# Reading a Designed Interface, One Swap at a Time

The target is an S24/S26 family peptidase from Hyphomicrobiales.

Target sequence: MPNAVPAAGHRLPAPSSLICYQTLPPGCIAFLVTDDYSAPYIRAGEWVVVDTADRTARVGDVYVIQWDSGGRTLCQARHSSKMWQTDGKTPCWHVGSLKTSSKEEFDAWLKQSEEARAHGAIPTWRGGWTEGPLNLDHLESKLVGAVIGLYQPTFDSPLRIAG

Starting binder sequence: MREKLYEKYEKEARKHFSKERANMKINFAREEFADESDEKLKLKLDFIIEKFARGEPSGYYIE

In silico complex, binder last:
């Protein structure tokens, strides 16, 4: 039976489940989140701590992934609800933003986008993203590492207070 | 025609992904969009193809 990843509005890793680090633990890197696809859980401008020794995919856990293009982004690992690996009983994987969207939301936006393009506008999709299906070994080869917390170094400048 | 839409999708996916990844994306698209009208299928596949050249990701909702 497939182990479905929670849909929109279902529990995601809460920020309160993440430890805040003032210094990076050994073997970890800081990764700057540059988009709001994972807001409000992790917002653009926040740093996450990535354990580069932990590239094991676990359902519901958060990672930094590196695409073939070299780009890196924050994602949550999920099982596919529809695709099976070669053994016919292990789900394939998807990754995606912590913010999620329904098929109906995307379909509505896509329809509107077509009409807007006919009138010279190009609206931007602001919902979640997903990518897959992936076999486990393929997914794990792309992982930079597991996110284990937030990086919040001590900082007493006005920019930190305003941020 | 639906098969021409999928043939275009397959051709574009092969340009941008490994053989295994392209095959998985093609198989997934056929299953995910099986119940879509021809019009909606064209709209979705064309939109997804636009994202292939920009790299991953190319999907926009939980399947």
């Amino acid at each position: 039976m497939p182990n479905a990843v929670p849909a929109a509005g279902h529990r995601l890793p809460a920020p309160s489940s993440l430890i805040c680090y003032q210094t990076l633990p050994p073997g970890c890197i800081a990764f700057l989140v540059t988009d709001d696809y994972s807001a409000p859980y992790i917002r653009a401008g926040e740093w996450v701590v990535v354990d580069t020794a932990d590239r094991t995919a676990r359902v519901g856990d958060v990672y930094v992934i590196q695409w073939d293009s070299g780009g890196r982004t924050l994602c949550q690992a999920r099982h596919s609800s529809k695709m099976w690996q070669t053994d016919g009983k292990t789900p394939c994987w998807h990754v995606g933003s912590l913010k999620t969207s329904s098929k109906e939301e995307f379909d509505a936006w896509l329809k509107q986008s077509e009409e807007a393009r006919a009138h010279g506008a190009i609206p931007t999709w602001r919902g979640g993203w997903t990518e897959g299906p992936l076999n486990l070994d393929h997914l794990e080869s792309k992982l930079v590492g597991a996110v284990i917390g937030l990086y919040q170094p001590t900082f007493d400048s006005p920019l930190r207070i305003a941020g | 025609m639906r098969e021409k839409l999928y043939e275009k999708y397959e051709k574009e996916a092969r340009k941008h992904f490994s053989k295994e990844r392209a095959n998985m994306k093609i198989n997934f698209a056929r299953e995910e969009f099986a119940d879509e009208s021809d019009e909606k299928l064209k709209l979705k596949l064309d939109f997804i193809i636009e994202k292939f050249a920009r790299g991953e990701p190319s999907g926009y909702y939980i399947e």

Every structure and every binding outcome here is a model's prediction, not a measurement, so experiments might tell a different story.

## 1. Phenylalanine 28 to leucine

Phe28, on the binder's helix 2, lies against the target's Met83, His94 and Pro133. The swap keeps a greasy side chain but removes the aromatic ring. Is greasiness enough here?

Result: The candidate is predicted to weaken binding, so the starting design remains the parent. Leu28 makes only slight contact with Lys82 and His94, although the binder's Lys25 gains a hydrogen bond to the backbone of target Gly132. Probably the smaller, non-aromatic side chain fills this site less well.

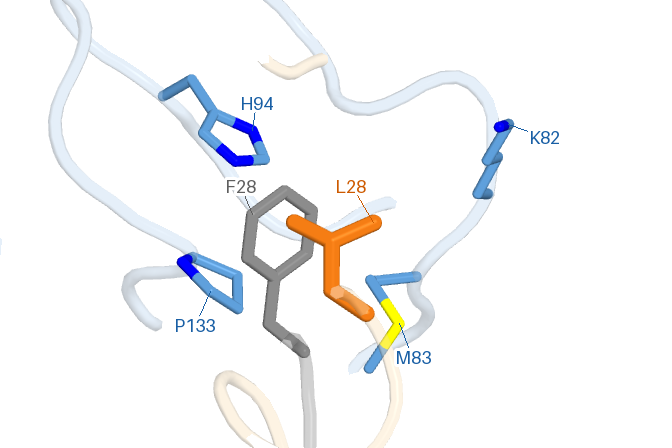
Phenylalanine 28 to leucine, with the old side chain gray, the new one orange, and target residues Lys82, Met83, His94 and Pro133 blue. Only one of the repeated predictions is pictured each time, with dashes for its possible hydrogen bonds; the text counts only contacts that most of the models share.

## 2. Proline 57 to leucine

Pro57 sits in the binder's C-terminal loop, resting on the target's Trp129. Leucine is also nonpolar, but more flexible. Can it take over?

Result: The modelled interaction gets weaker, and proline stays in the parent. The model does not settle on a placement for Leu57. Since both residues are nonpolar, proline's rigidity may be what matters beside this tryptophan.

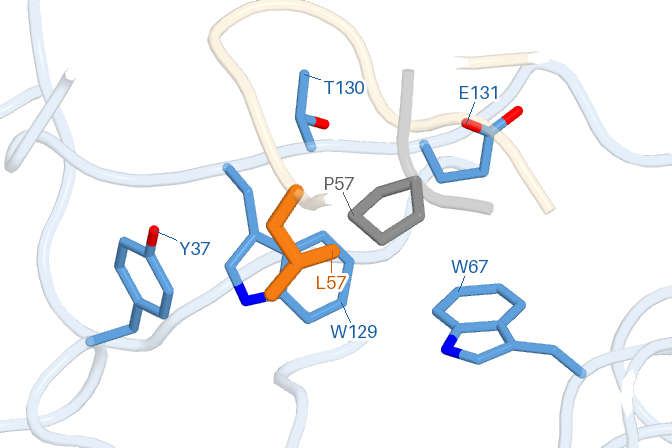
Proline 57 to leucine, laid onto the earlier design's pose, near target residues Trp67, Trp129, Thr130 and Glu131.

## 3. Serine 58 to proline, isoleucine 62 to alanine

Both residues are in the C-terminal loop. Ser58 hydrogen-bonds to target Glu131 through both its backbone and its side chain. Ile62 touches Thr100 and pairs backbone to backbone with Ser101. What happens when one swap removes polar groups and the other trims a greasy side chain?

Result: Predicted binding is about the same, and the parent is unchanged. Pro58 merely leans on Glu131, while Ala62 touches His10 and Thr100. Nearby, Tyr60 loses Trp125 and Tyr61 loses Ser102, but Glu20 gains contact with His138. These gains and losses may roughly cancel, though the pair cannot be separated.

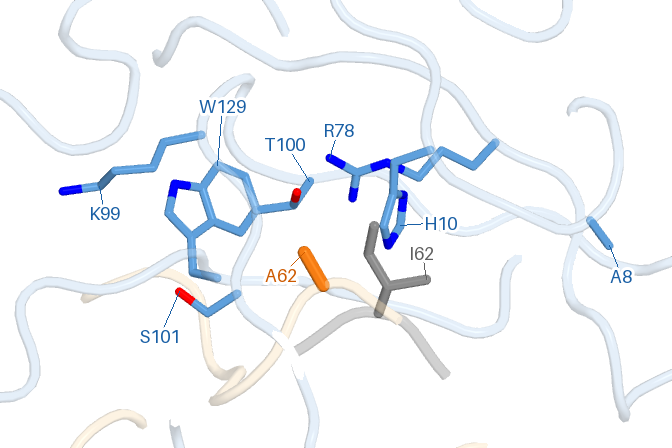
Isoleucine 62 to alanine, near target residues His10, Thr100, Ser101 and Trp129.

## 4. Glutamate 63 to threonine

Glu63 is the binder's last residue, and its side chain hydrogen-bonds to target His94. Threonine is shorter and uncharged. Does the chain end need its acid?

Result: The swap leaves predicted binding essentially level, and the parent keeps glutamate. Thr63 hydrogen-bonds to Ser81 through its backbone instead. One polar contact seems to stand in for another.

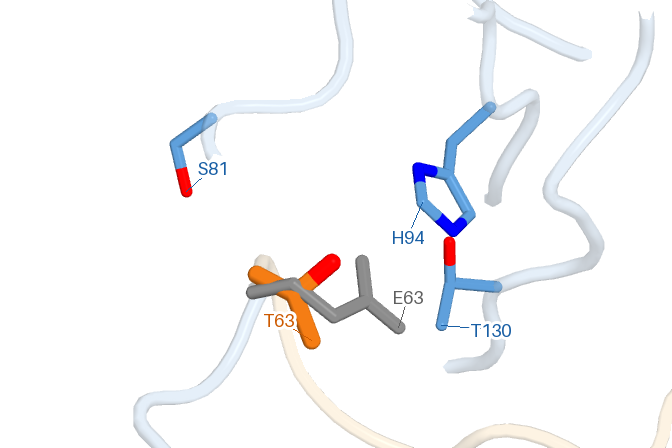
Glutamate 63 to threonine, near target residues Ser81, His94 and Thr130.

## 5. Glutamate 56 to serine, tyrosine 61 to leucine

Glu56, in the C-terminal loop, has no steady contact with the target. Tyr61, further along, lies across Ser102, Lys103 and Phe106. Could leucine do the tyrosine's work while serine replaces an idle acid?

Result: This candidate is predicted to impair binding, and neither swap is kept. Neither new residue is placed reliably. Leucine lacks both tyrosine's ring and its hydroxyl, a likely handicap, but the paired swap at 56 keeps the blame uncertain.

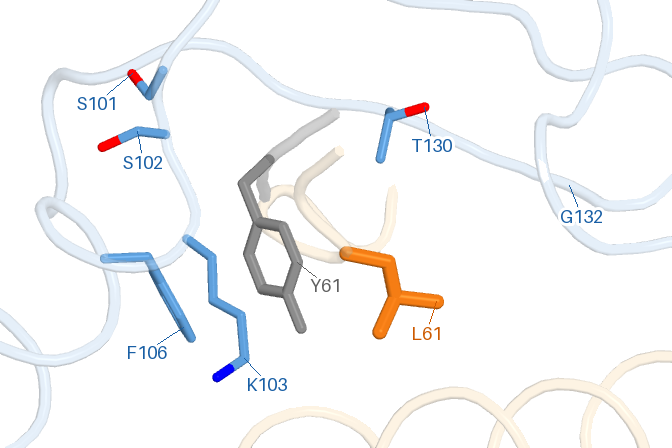
Tyrosine 61 to leucine, laid onto the earlier design's pose, near target residues Ser102, Lys103 and Phe106.

## 6. Lysine 25 to glutamine, glutamate 50 to isoleucine

Lys25 on helix 2 forms a salt bridge with target Glu131, and Glu50 on helix 3 forms one with Arg117. Both swaps remove the binder's charge. How much do these pairs matter?

Result: The modelled interaction gets much weaker, and the parent keeps both charges. The model offers no dependable position for either replacement. Two target charges probably lose their partners, though the share due to each swap is unknown.

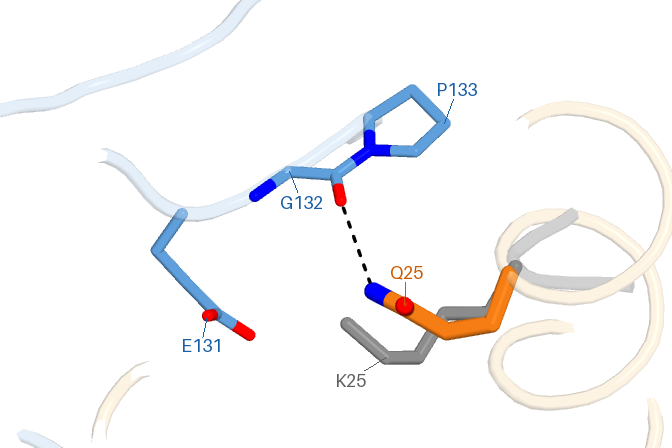
Lysine 25 to glutamine, near target residues Glu131, Gly132 and Pro133.

## 7. Glutamate 36 to arginine

Glu36, in the loop between helices 2 and 3, has a salt bridge with target Lys103 but also sits near Asp107, a like charge. Arginine reverses the situation: which neighbor counts for more?

Result: The swap is predicted to weaken binding, and glutamate stays. Arg36 has no trustworthy placement. Repulsion from Lys103 probably outweighs any attraction to Asp107.

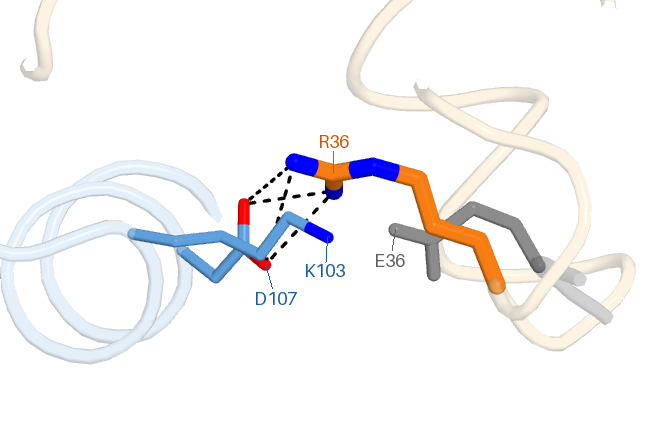
Glutamate 36 to arginine, near target residues Lys103 and Asp107.

## 8. Glutamate 36 to arginine, proline 57 to asparagine

The same charge reversal returns, now with polar asparagine replacing the proline that rests on target Trp129. How does the pair fare?

Result: Predicted binding falls sharply, and the parent is still the starting design. Neither new side chain is modelled with confidence. The arginine swap alone is already unfavorable in the predictions; asparagine, polar where proline is nonpolar, may add to the harm, but it is never tested alone.

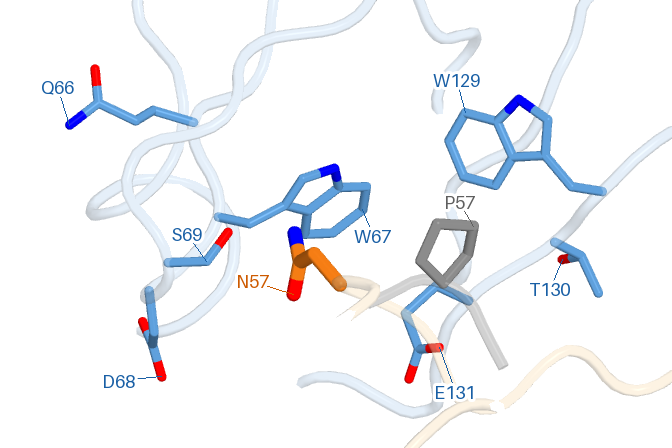
Proline 57 to asparagine, laid onto the earlier design's pose, near target residues Trp67, Trp129, Thr130 and Glu131.

## 9. Lysine 40 to methionine, isoleucine 62 to aspartate

Lys40 on helix 3 forms a salt bridge with target Asp107. Ile62 in the C-terminal loop touches Thr100 and pairs by backbone with Ser101. One swap gives up a charge, the other introduces one. Is that a good trade?

Result: The candidate is predicted to strengthen binding and becomes the new parent, carrying both swaps. Met40 lies against Asp107 and Lys111. Asp62 keeps the backbone pairing and adds a salt bridge with target Arg11. That new charge pair may help, but the two swaps' effects are not separated.

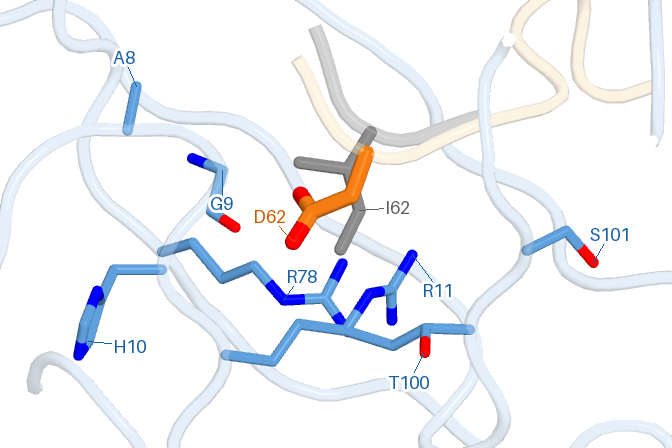
Isoleucine 62 to aspartate, near target residues Arg11, Arg78, Thr100 and Ser101.

## 10. Phenylalanine 28 to leucine, tyrosine 60 to arginine

Phe28 again gives way to leucine, this time in the new parent. Tyr60, in the C-terminal loop, rests on target Phe106 and Trp125. Can a long, charged arginine hold that aromatic patch?

Result: Binding is predicted to be far weaker, so both aromatics stay in the parent. Leu28 keeps Met83 and Pro133 but not His94; Arg60 keeps Phe106 but not Trp125. The loss of aromatic surface at both sites is a plausible cause, with the arginine's own share unknown.

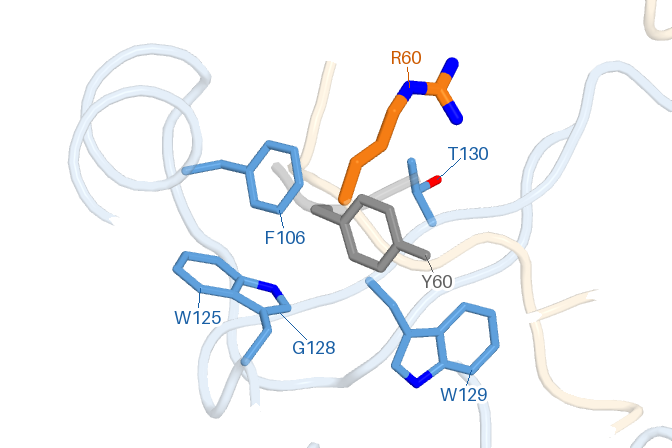
Tyrosine 60 to arginine, near target residues Phe106, Trp125 and Trp129.

## 11. Phenylalanine 52 to isoleucine, serine 58 to threonine

Phe52 on helix 3 has no steady target contact. Ser58 hydrogen-bonds to Glu131 through backbone and side chain. Can such quiet swaps matter?

Result: The modelled interaction gets stronger, and both swaps join the parent. Yet Ile52 still has no steady contact, and Thr58 repeats the serine's hydrogen bonds. Threonine does retain the hydroxyl, but the contacts do not explain the gain.

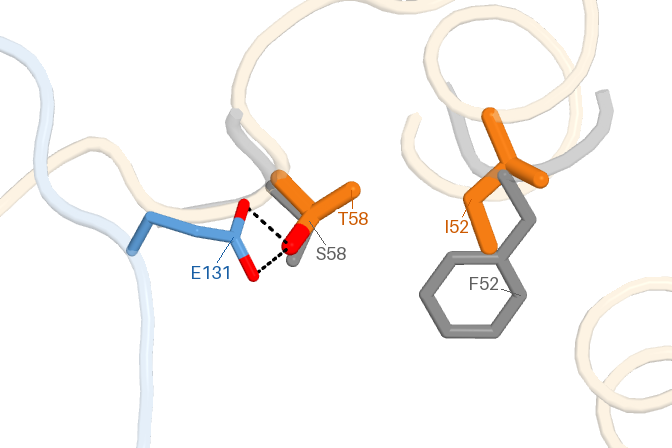
Serine 58 to threonine and phenylalanine 52 to isoleucine, with target residue Glu131.

## 12. Glutamate 32 to methionine

Glu32 on helix 2 forms a salt bridge with target Lys82. Methionine cannot pair with that charge. Is the salt bridge worth keeping?

Result: Giving it up is predicted to improve binding, and methionine enters the parent. Met32 lies along Lys82, and the binder's Glu31 and Glu63 now touch that lysine too. Lysine has a long nonpolar stretch as well as a charge, so methionine may suit it while the nearby acids offset the charge.

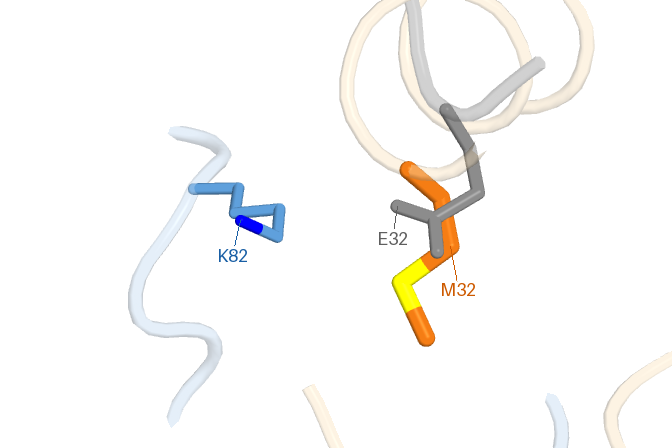
Glutamate 32 to methionine, near target residue Lys82.

## 13. Tyrosine 61 to phenylalanine

Tyr61 lies across Ser102, Lys103 and Phe106. This swap keeps the ring and removes only the hydroxyl. Does that small group matter?

Result: The candidate is predicted to impair binding severely, and tyrosine stays. Phe61 touches the same three residues. Elsewhere, Met40 loses Asp107 while Asp62 gains a backbone pairing with Ser101. The hydroxyl seems important, but the contacts do not show why.

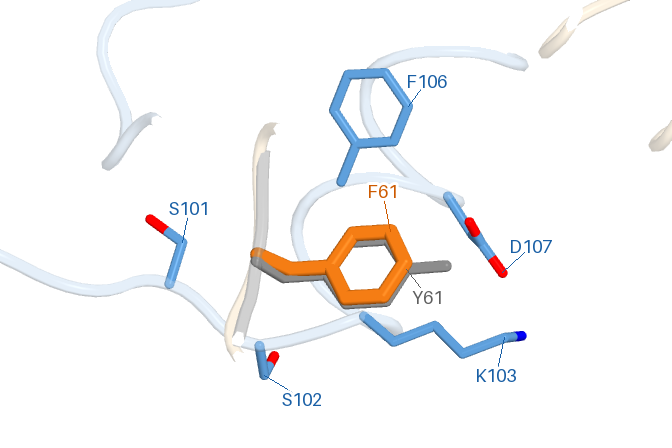
Tyrosine 61 to phenylalanine, near target residues Ser102, Lys103, Phe106 and Asp107.

## 14. Leucine 43 to arginine

Leu43 on helix 3 rests on target Leu110 and Glu114. Arginine brings a positive charge to a spot with one greasy and one acidic neighbor. Which wins?

Result: Neither, it seems: predicted binding is about unchanged, and the parent keeps leucine. Arg43 touches both residues and adds a salt bridge with Glu114. That gain may be offset by placing a charge beside Leu110.

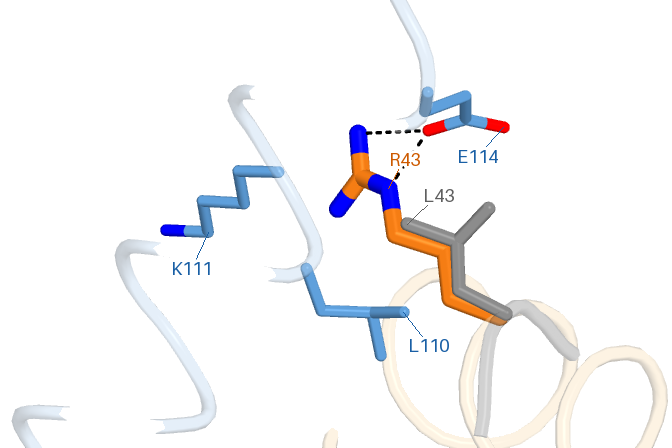
Leucine 43 to arginine, near target residues Leu110, Lys111 and Glu114.

## 15. Methionine 32 to tryptophan, leucine 43 to tryptophan

Met32 lies along Lys82, and Leu43 rests on Leu110 and Glu114. Would larger aromatic side chains do more at both places?

Result: The pair is predicted to weaken binding, and the parent is unchanged. Trp32 still touches Lys82, and Trp43 adds Lys111 to its neighbors. However, Glu63 loses its contacts with Ser80 and the backbone of Ser81. The bulk may disturb the surrounding fit, but neither tryptophan is tested alone.

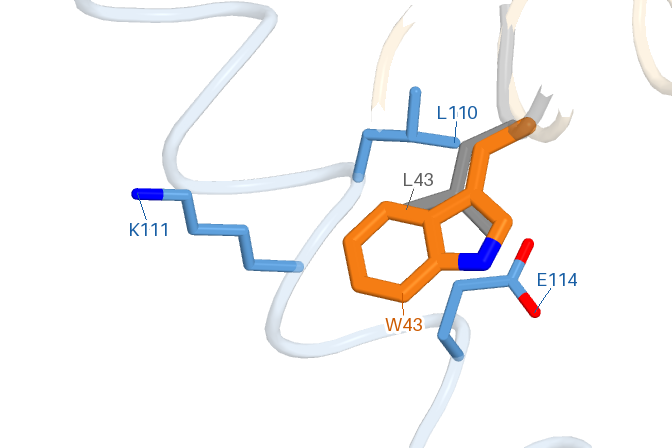
Leucine 43 to tryptophan, near target residues Leu110, Lys111 and Glu114.

## 16. Glutamate 63 to aspartate

In the current parent, Glu63 hydrogen-bonds to Ser80 and Ser81, including the backbone of Ser81, and touches Lys82. Aspartate keeps the acid on a shorter side chain. Does length matter?

Result: Hardly, by the model's account: predicted binding is about the same, and glutamate stays. Asp63 keeps those hydrogen bonds and adds one from its own backbone to Ser81, while contact with Ser80's surface is lost. The retained acid probably explains the tolerance.

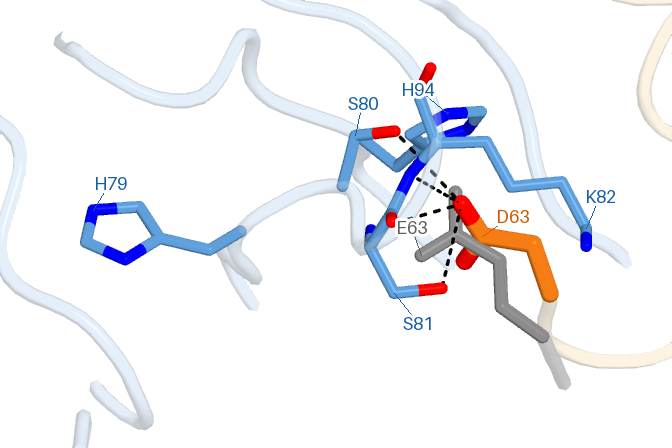
Glutamate 63 to aspartate, near target residues Ser80, Ser81, Lys82 and His94.

## The best design and what this target wants

The best design is the parent left standing after the last trial. It carries methionine 32, methionine 40, isoleucine 52, threonine 58 and aspartate 62, and its predicted binding is far stronger than the starting design's.

Final binder sequence: MREKLYEKYEKEARKHFSKERANMKINFAREMFADESDEMLKLKLDFIIEKIARGEPTGYYDE

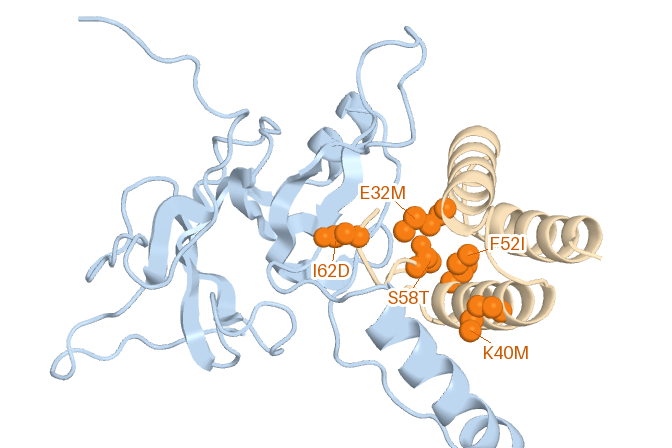
The whole final complex, target pale blue and binder pale orange, with side chains that differ from the start as orange spheres.

The predictions favor a binder that matches each patch of this target. On helix 2, an aromatic residue at 28 suits Met83, His94 and Pro133, and methionine at 32 suits Lys82 better than glutamate does. In the loop that follows, position 36 wants an acid for Lys103, not a base. On helix 3, position 43 accepts leucine or arginine.

In the C-terminal loop, proline at 57 suits Trp129 better than leucine, and tyrosine at 61 should keep its hydroxyl. Position 63 is forgiving. Other lessons are less certain because swaps came together: keep Lys25 for Glu131, Glu50 for Arg117 and Tyr60 for Phe106 and Trp125, and consider an acid at 62, near Arg11 and Arg78. Above all, avoid reversing a useful charge, trimming an aromatic contact, or assuming that a larger side chain or an extra salt bridge must help.